# Editing a minibinder against a NUDIX domain protein

The target is a NUDIX domain-containing protein from Bdellovibrionota.

Target sequence: MSSKTKKAQVVLAALDQPSHKFQFLLMRTNERRGGFWQNVTGKLEDNETYEEGGLREAIEETGLNIETIMDMLNLGLKYEFTDQRERKCHEECFLIILDQKWEVKIDSHEHQDFKWVGIDEIHRDIVKHESNFETLVKSQHLLKHWGG

Starting minibinder: MSPRERVVRRLRQKLKAFKKKVRRIFDALDDDDDDDGGFLSKREKNRIKAKLMLRKLRFKRFVRRVENRAEREERERRQ

Structure prediction before any mutation:
């Protein structure tokens, strides 16, 4: 029985202080990985829970300020896929909600660019993978009920 | 003070103390050099920070649930 590679996908939503509305952070992979837009994603380390790995990856890849995190929610979405190295992957998905945007520091090993997108401006073409779009839609729904 | 109010008050105090402890640990990790001169690598520090932040968030949610139960029971008692 083969074991699966464990991955976490993380939607990052921060309040845009001027507008007082949430925005999503999207990351663009390096060209050697396809040069496409995605949510933060990464492989778990040994002895990490999915939540722990997801948060660690978000810190590593974006330099987010951990003290600004208001909550981290399990989206309840899980995906099975084969990655570029032909590994069987199991992915669990989370939303991190932050009270402000930050000066994103890209880990150049993985990504080349970032952008902030209003939660009402998402559409299918904004990210390459269907799983990334589904998590953005779920996050949008949760954020519209946030605080209530 | 009712027993429920006493439990809520004690939990709020414990959460406040835990938040201060987490902050001190974050400060200590930030003071350690990230590069070759530090005791912990940047990756190890981020892993510790992630674990502590998640424990803090879980504790906050627990306290909020107890608060909500106490508020609900008080409202129902008055009806």

All structures and outcomes here come from computation, and none has been checked by experiment.

## 1. R65I

The first candidate changed R65, a residue in the binder's second helix with no steady target contact. Predicted affinity stayed about level, and the starting design remained the current lead. I65 made no steady contact either, although binder R47 now packed against target E48.

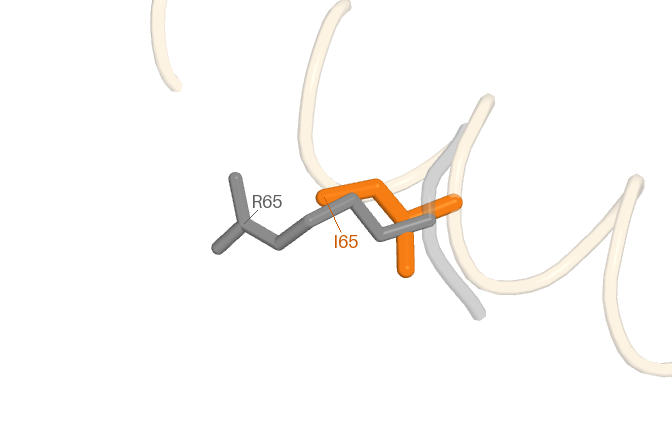
R65I with no target residue near enough to draw; close-ups show old side chains in gray, new ones in orange and target residues in blue. These views use one predicted model apiece and draw its polar contacts as dashes; the description keeps to bonds found in a majority of the models.

## 2. R23L + K49P + A50V

Binder R23, in the first helix, formed a salt bridge with target E67. In the second helix, K49 grazed target I66 and A50 lay against target L55 and R56. Predicted affinity fell sharply, and the model could not place the binder reliably. Proline tends to disrupt helices and leucine cannot form a salt bridge, but no edit can be singled out.

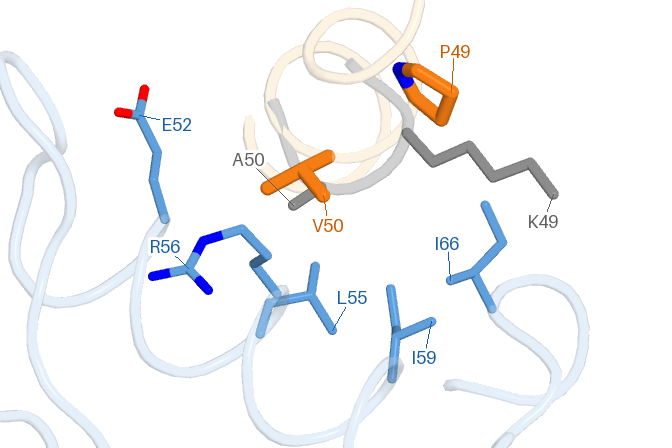
A50V and K49P beside target E52, L55, R56, I59 and I66.

## 3. L57N

L57, in the binder's second helix, rested against target D71. The candidate was expected to be a much weaker binder, with no dependable bound structure. A small polar amide probably could not replace leucine's nonpolar packing.

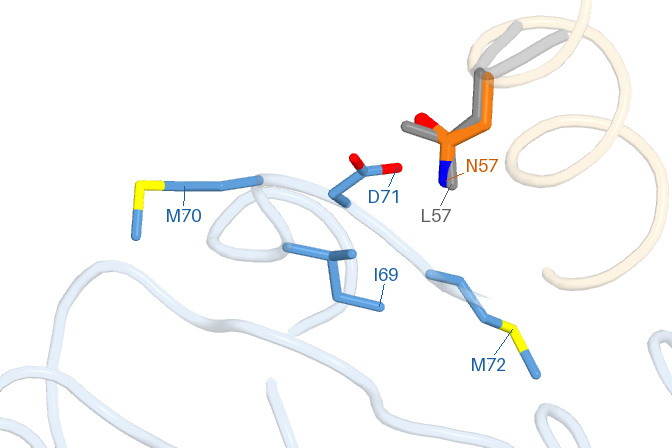
L57N beside target I69, M70, D71 and M72.

## 4. D33A

Binder D33 sat in a loop, without lasting target contact. Predicted affinity hardly moved. Alanine also stayed clear of the target, so this charge seemed dispensable.

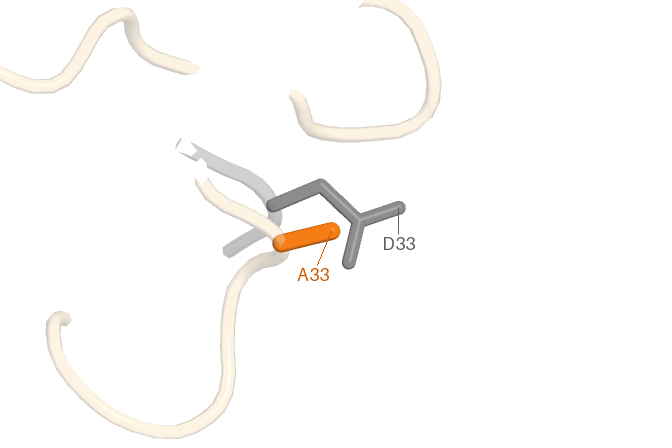
D33A, with no target residue close enough to show.

## 5. R47E + K49N + K60Y

These second-helix residues all touched the target lightly: R47 at E45, D46, E48 and R56, K49 at I66, and K60 at M70. Predicted affinity was far lower, and the binding mode became uncertain. Removing positive charges and putting glutamate near an acidic loop may have been unfavorable, though the edits were not separated.

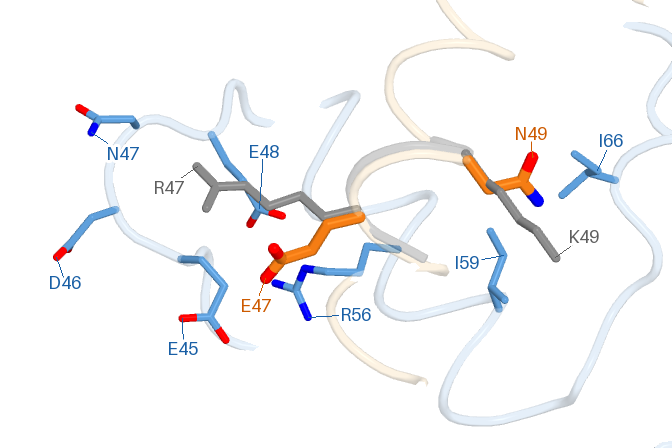
R47E and K49N near target E45, D46, N47, E48, R56, I59 and I66.

## 6. R43K

Binder R43, early in the second helix, formed salt bridges with target E45 and E60 while lying near the like-charged target R56. The candidate was expected to bind about as well as the current lead, which stayed in place. Lysine only brushed E60, suggesting that those bridges were not essential while the charge remained positive.

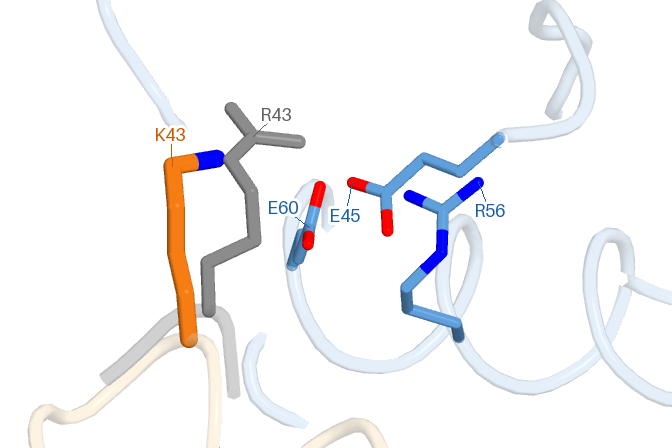
R43K near target E45, R56 and E60.

## 7. L57F

Phenylalanine replaced the binder leucine that packed against target D71. Predicted affinity fell. The ring reached target I69, M70, D71 and M72, and binder K51 gained a salt bridge with target E52, but binder M53 lost its packing on target L55. The added bulk may have shifted the helix, so wider contact did not mean a better fit.

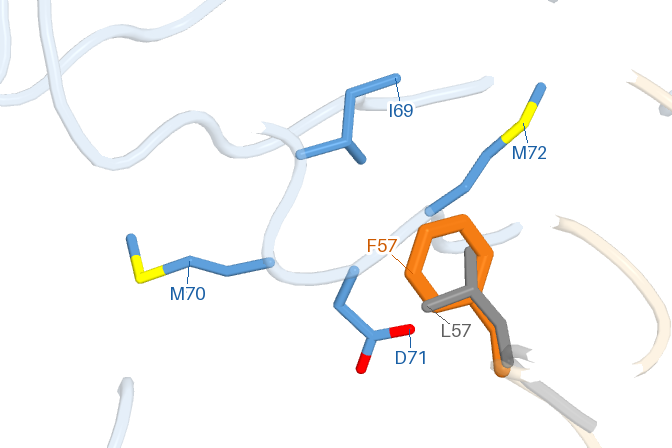
L57F alongside target I69, M70, D71 and M72.

## 8. F26Y

F26, in the binder's first helix, packed against target I66 and E67. Predicted affinity was essentially unchanged. Tyrosine kept the same contacts, and its hydroxyl apparently added little.

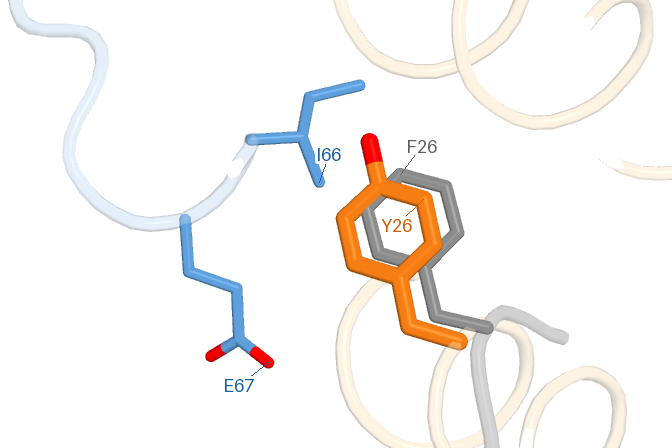
F26Y against target I66 and E67.

## 9. K51R

Binder K51 leaned on target E52 from the second helix. The edit made little difference to predicted affinity and was not kept. Arginine retained that packing, adding a salt bridge to E52 and a hydrogen bond to the backbone of target N47. The cost of taking polar groups out of water may have offset these gains.

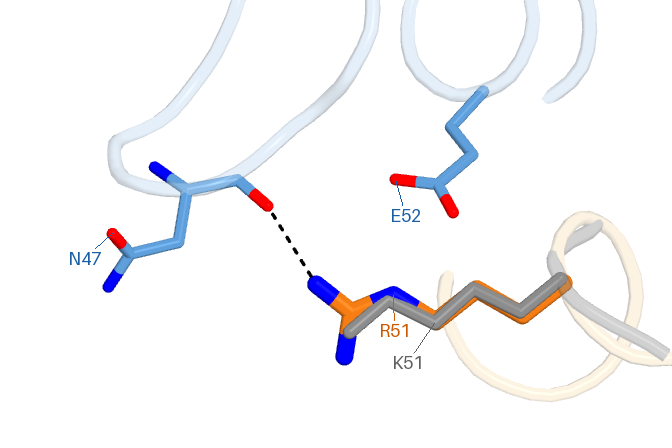
K51R with target N47 and E52.

## 10. M53F

M53, in the binder's second helix, met the nonpolar target residues L55 and I66. Predicted affinity held steady. Phenylalanine kept both and reached target I69, so the patch seemed to accept a ring without rewarding it.

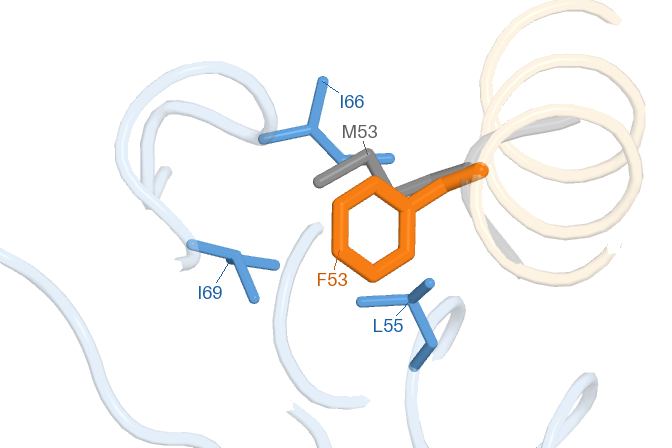
M53F facing target L55, I66 and I69.

## 11. L57Y

This candidate put tyrosine in place of binder L57, next to target D71. Predicted affinity dropped steeply, and no reliable complex emerged. As with phenylalanine, the ring may have been too bulky, and its hydroxyl may have worsened the fit.

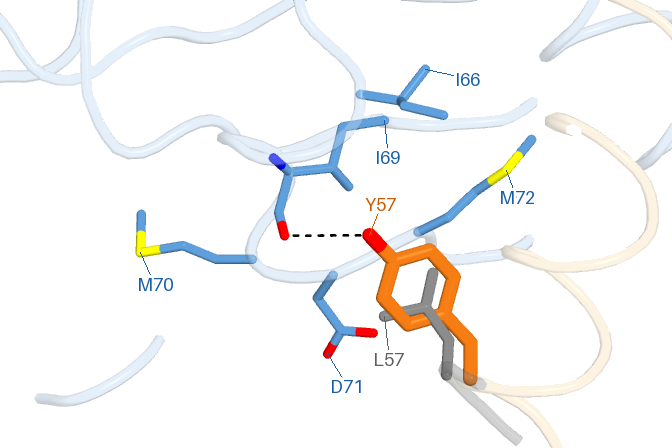
L57Y near target I66, I69, M70, D71 and M72.

## 12. A50L

Binder A50 offered only a methyl group to target L55 and R56. Predicted affinity was much the same, so the starting design was still the current lead. Leucine added target E52, but binder F26, N46 and K51 lost their packing on target I66, I59 and E52, respectively. The gain and losses may have cancelled.

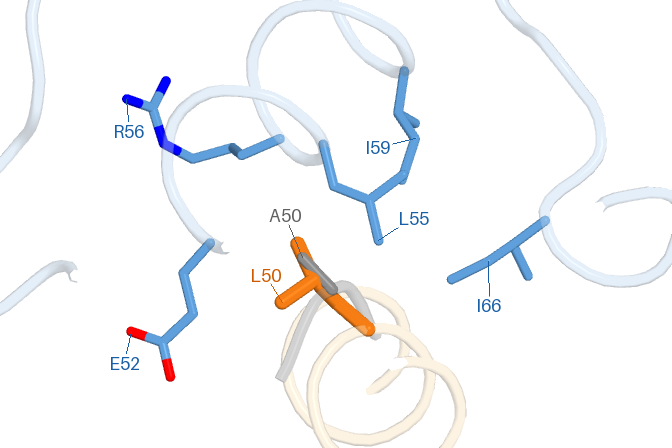
A50L among target E52, L55, R56, I59 and I66.

## 13. P3A + M53V + R65I

Binder M53 packed against target L55 and I66, while P3, in the first helix, and R65 had no steady target contact. Predicted affinity rose, and this candidate became the current lead.

V53 kept methionine's partners, A3 and I65 stayed off the target, and binder N46 gained packing on target E60. Compact valine may have let the helix settle better. R65I alone had been neutral, but the other edits were never isolated, so the credit belongs to the combination.

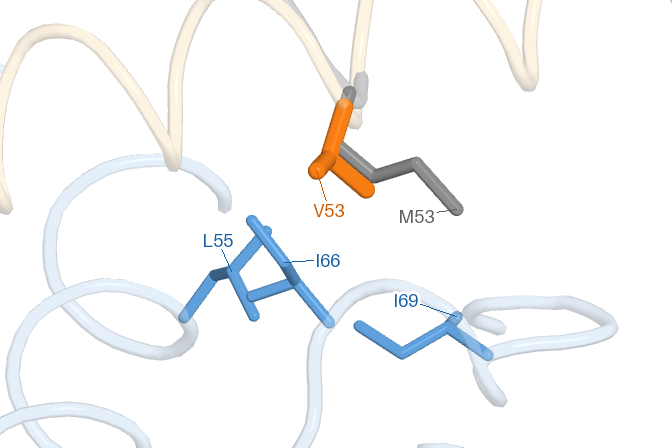
M53V beside target L55, I66 and I69.

## 14. N46R + A50G + L54Y

Along the binder's second helix, N46 touched target I59 and E60, A50 touched L55 and R56, and L54 touched E51, E52 and L55. The candidate was expected to be a far weaker binder than the current lead, and its placement was unresolved. Glycine could have loosened the helix, or the larger side chains could have crowded the interface.

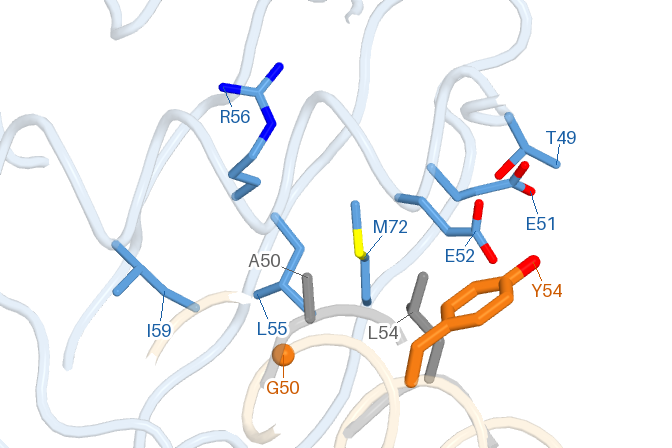
L54Y and A50G near target T49, E51, E52, L55, R56, I59 and M72.

## 15. F26M + V53L + R61Y

In the current lead, F26 packed against target I66, V53 against target L55 and I66, and R61 formed a salt bridge with target D71. Predicted affinity was much lower, with no trustworthy arrangement of the chains. Losing the ring or the bridge may have mattered. Size at position 53 seems a less likely cause, since methionine and phenylalanine had both fitted there.

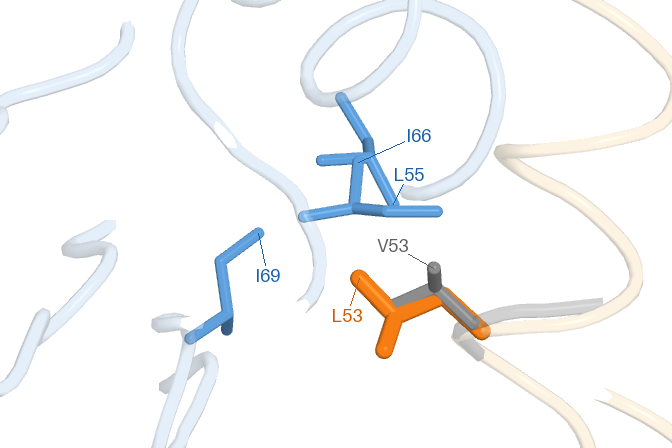
V53L next to target L55, I66 and I69.

## 16. R43D + R58Y + R61K

Binder R43, R58 and R61, all in the second helix, formed salt bridges with target E45, E51 and D71, respectively. Predicted affinity was lower.

D43 sat near the like-charged target E60, and Y58 only skimmed E51. K61 kept the D71 bridge and hydrogen-bonded to the backbone of target M72. Binder N46 lost its packing on target I59 and E60, and binder R47 lost a hydrogen bond to the backbone of target D46. Poorer charge matching is a plausible cause, though it cannot be pinned on one edit.

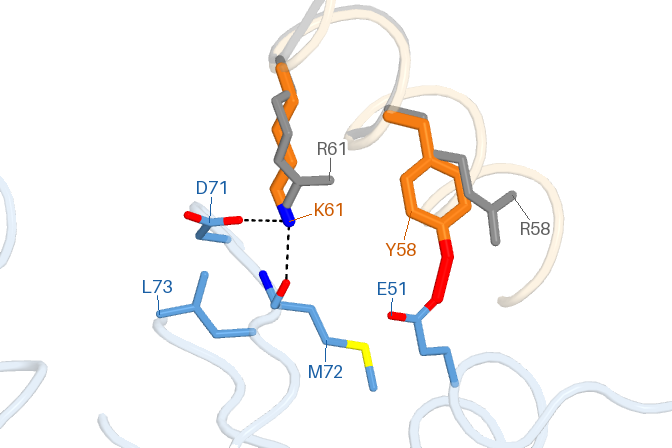
R61K and R58Y with target E51, D71, M72 and L73.

## 17. A50I

Isoleucine replaced the binder alanine lying against target L55 and R56. This candidate was expected to be a stronger binder and took over as the current lead.

I50 packed against target E52, L55, R56, I59 and I66. That apparently outweighed the packing lost by binder R43 on target E45 and by binder N46 on target I59 and E60, as well as binder D30's approach to the like-charged target E67. Isoleucine branches closer to the backbone than leucine and may have filled this space better, though leucine was tried before the M53V-containing lead arose.

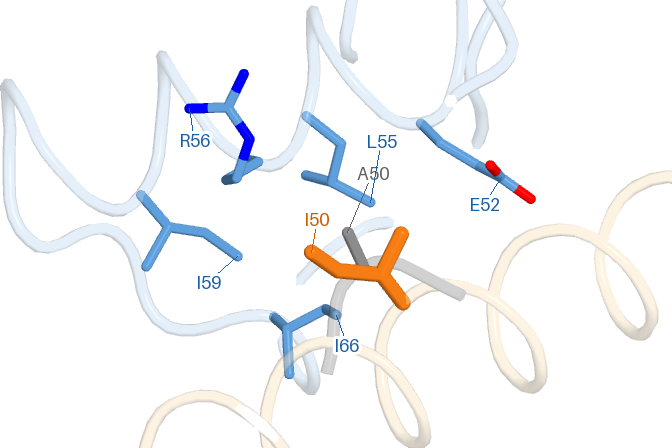
A50I surrounded by target E52, L55, R56, I59 and I66.

## 18. L57R

Binder L57, still against target D71, became arginine. Predicted affinity declined. R57 formed a salt bridge with target E51, packed on target M72 and hydrogen-bonded to its backbone. However, binder K60 and R61 lost their hydrogen bonds to the backbone of target M70 and M72. The long side chain probably disturbed its neighbors' hold on this strand.

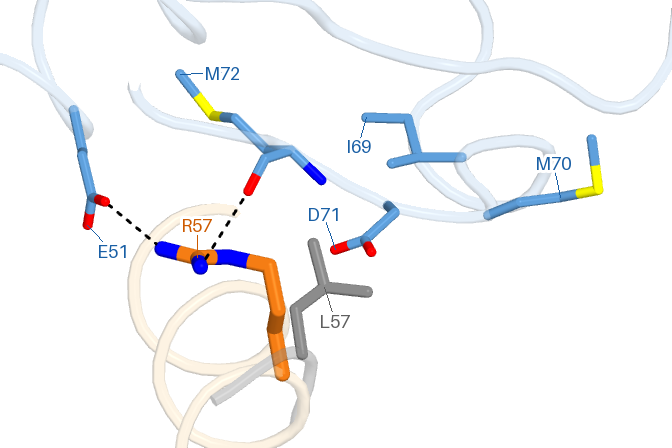
L57R near target E51, I69, M70, D71 and M72.

## 19. D34N + R43K + R64L

Binder D34, in the loop, had no steady target contact, R43 formed a salt bridge with target E45, and R64 hydrogen-bonded to the backbone of target G148. Predicted affinity was about the same, and the current lead was retained. K43 preserved the bridge, while N34 and L64 made no lasting contact, suggesting that the G148 bond contributed little.

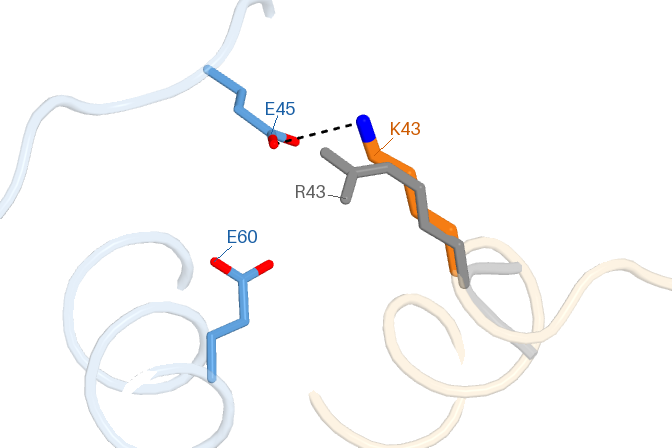
R43K beside target E45 and E60.

## What the predictions favor

The best design was candidate 17, which carried P3A + A50I + M53V + R65I. It was expected to be a stronger binder than the starting design, and its interface was modelled with confidence.

Final sequence: MSARERVVRRLRQKLKAFKKKVRRIFDALDDDDDDDGGFLSKREKNRIKIKLVLRKLRFKRFVRIVENRAEREERERRQ

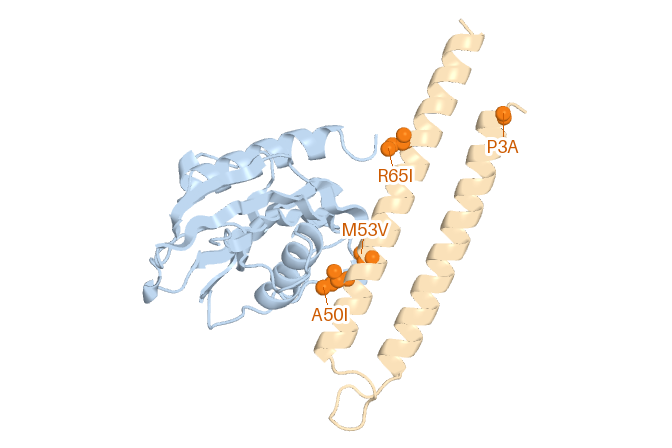
The final complex, with the target in pale blue, the binder in pale orange and side chains that differ from the start as orange spheres.

The predictions favor a nonpolar stripe along the binder's second helix, facing the target surface around L55, I59 and I66. Isoleucine at binder position 50 was the only edit to raise predicted affinity alone. Position 53 accepted nonpolar side chains of different sizes, with valine in the best design. L54 packed on target E51, E52 and L55 but was never changed alone. Position 57 favored leucine over every replacement tried. From the first helix, either phenylalanine or tyrosine at 26 covered target I66 and E67.

Around this core, the predictions favor positive binder residues facing target acids: R23 with E67, arginine or lysine at 43 with E45 and at 51 with E52, and R61 with D71. Binder K60 and R61 also held the backbone of target M70 and M72.

The clearest things to avoid are aromatic, polar or long charged replacements at 57. Proline or glycine within the second helix and acids at 43 or 47 are also suspect, although they appeared only in combined edits. Extra contacts did not by themselves raise predicted affinity, particularly when neighboring residues lost theirs.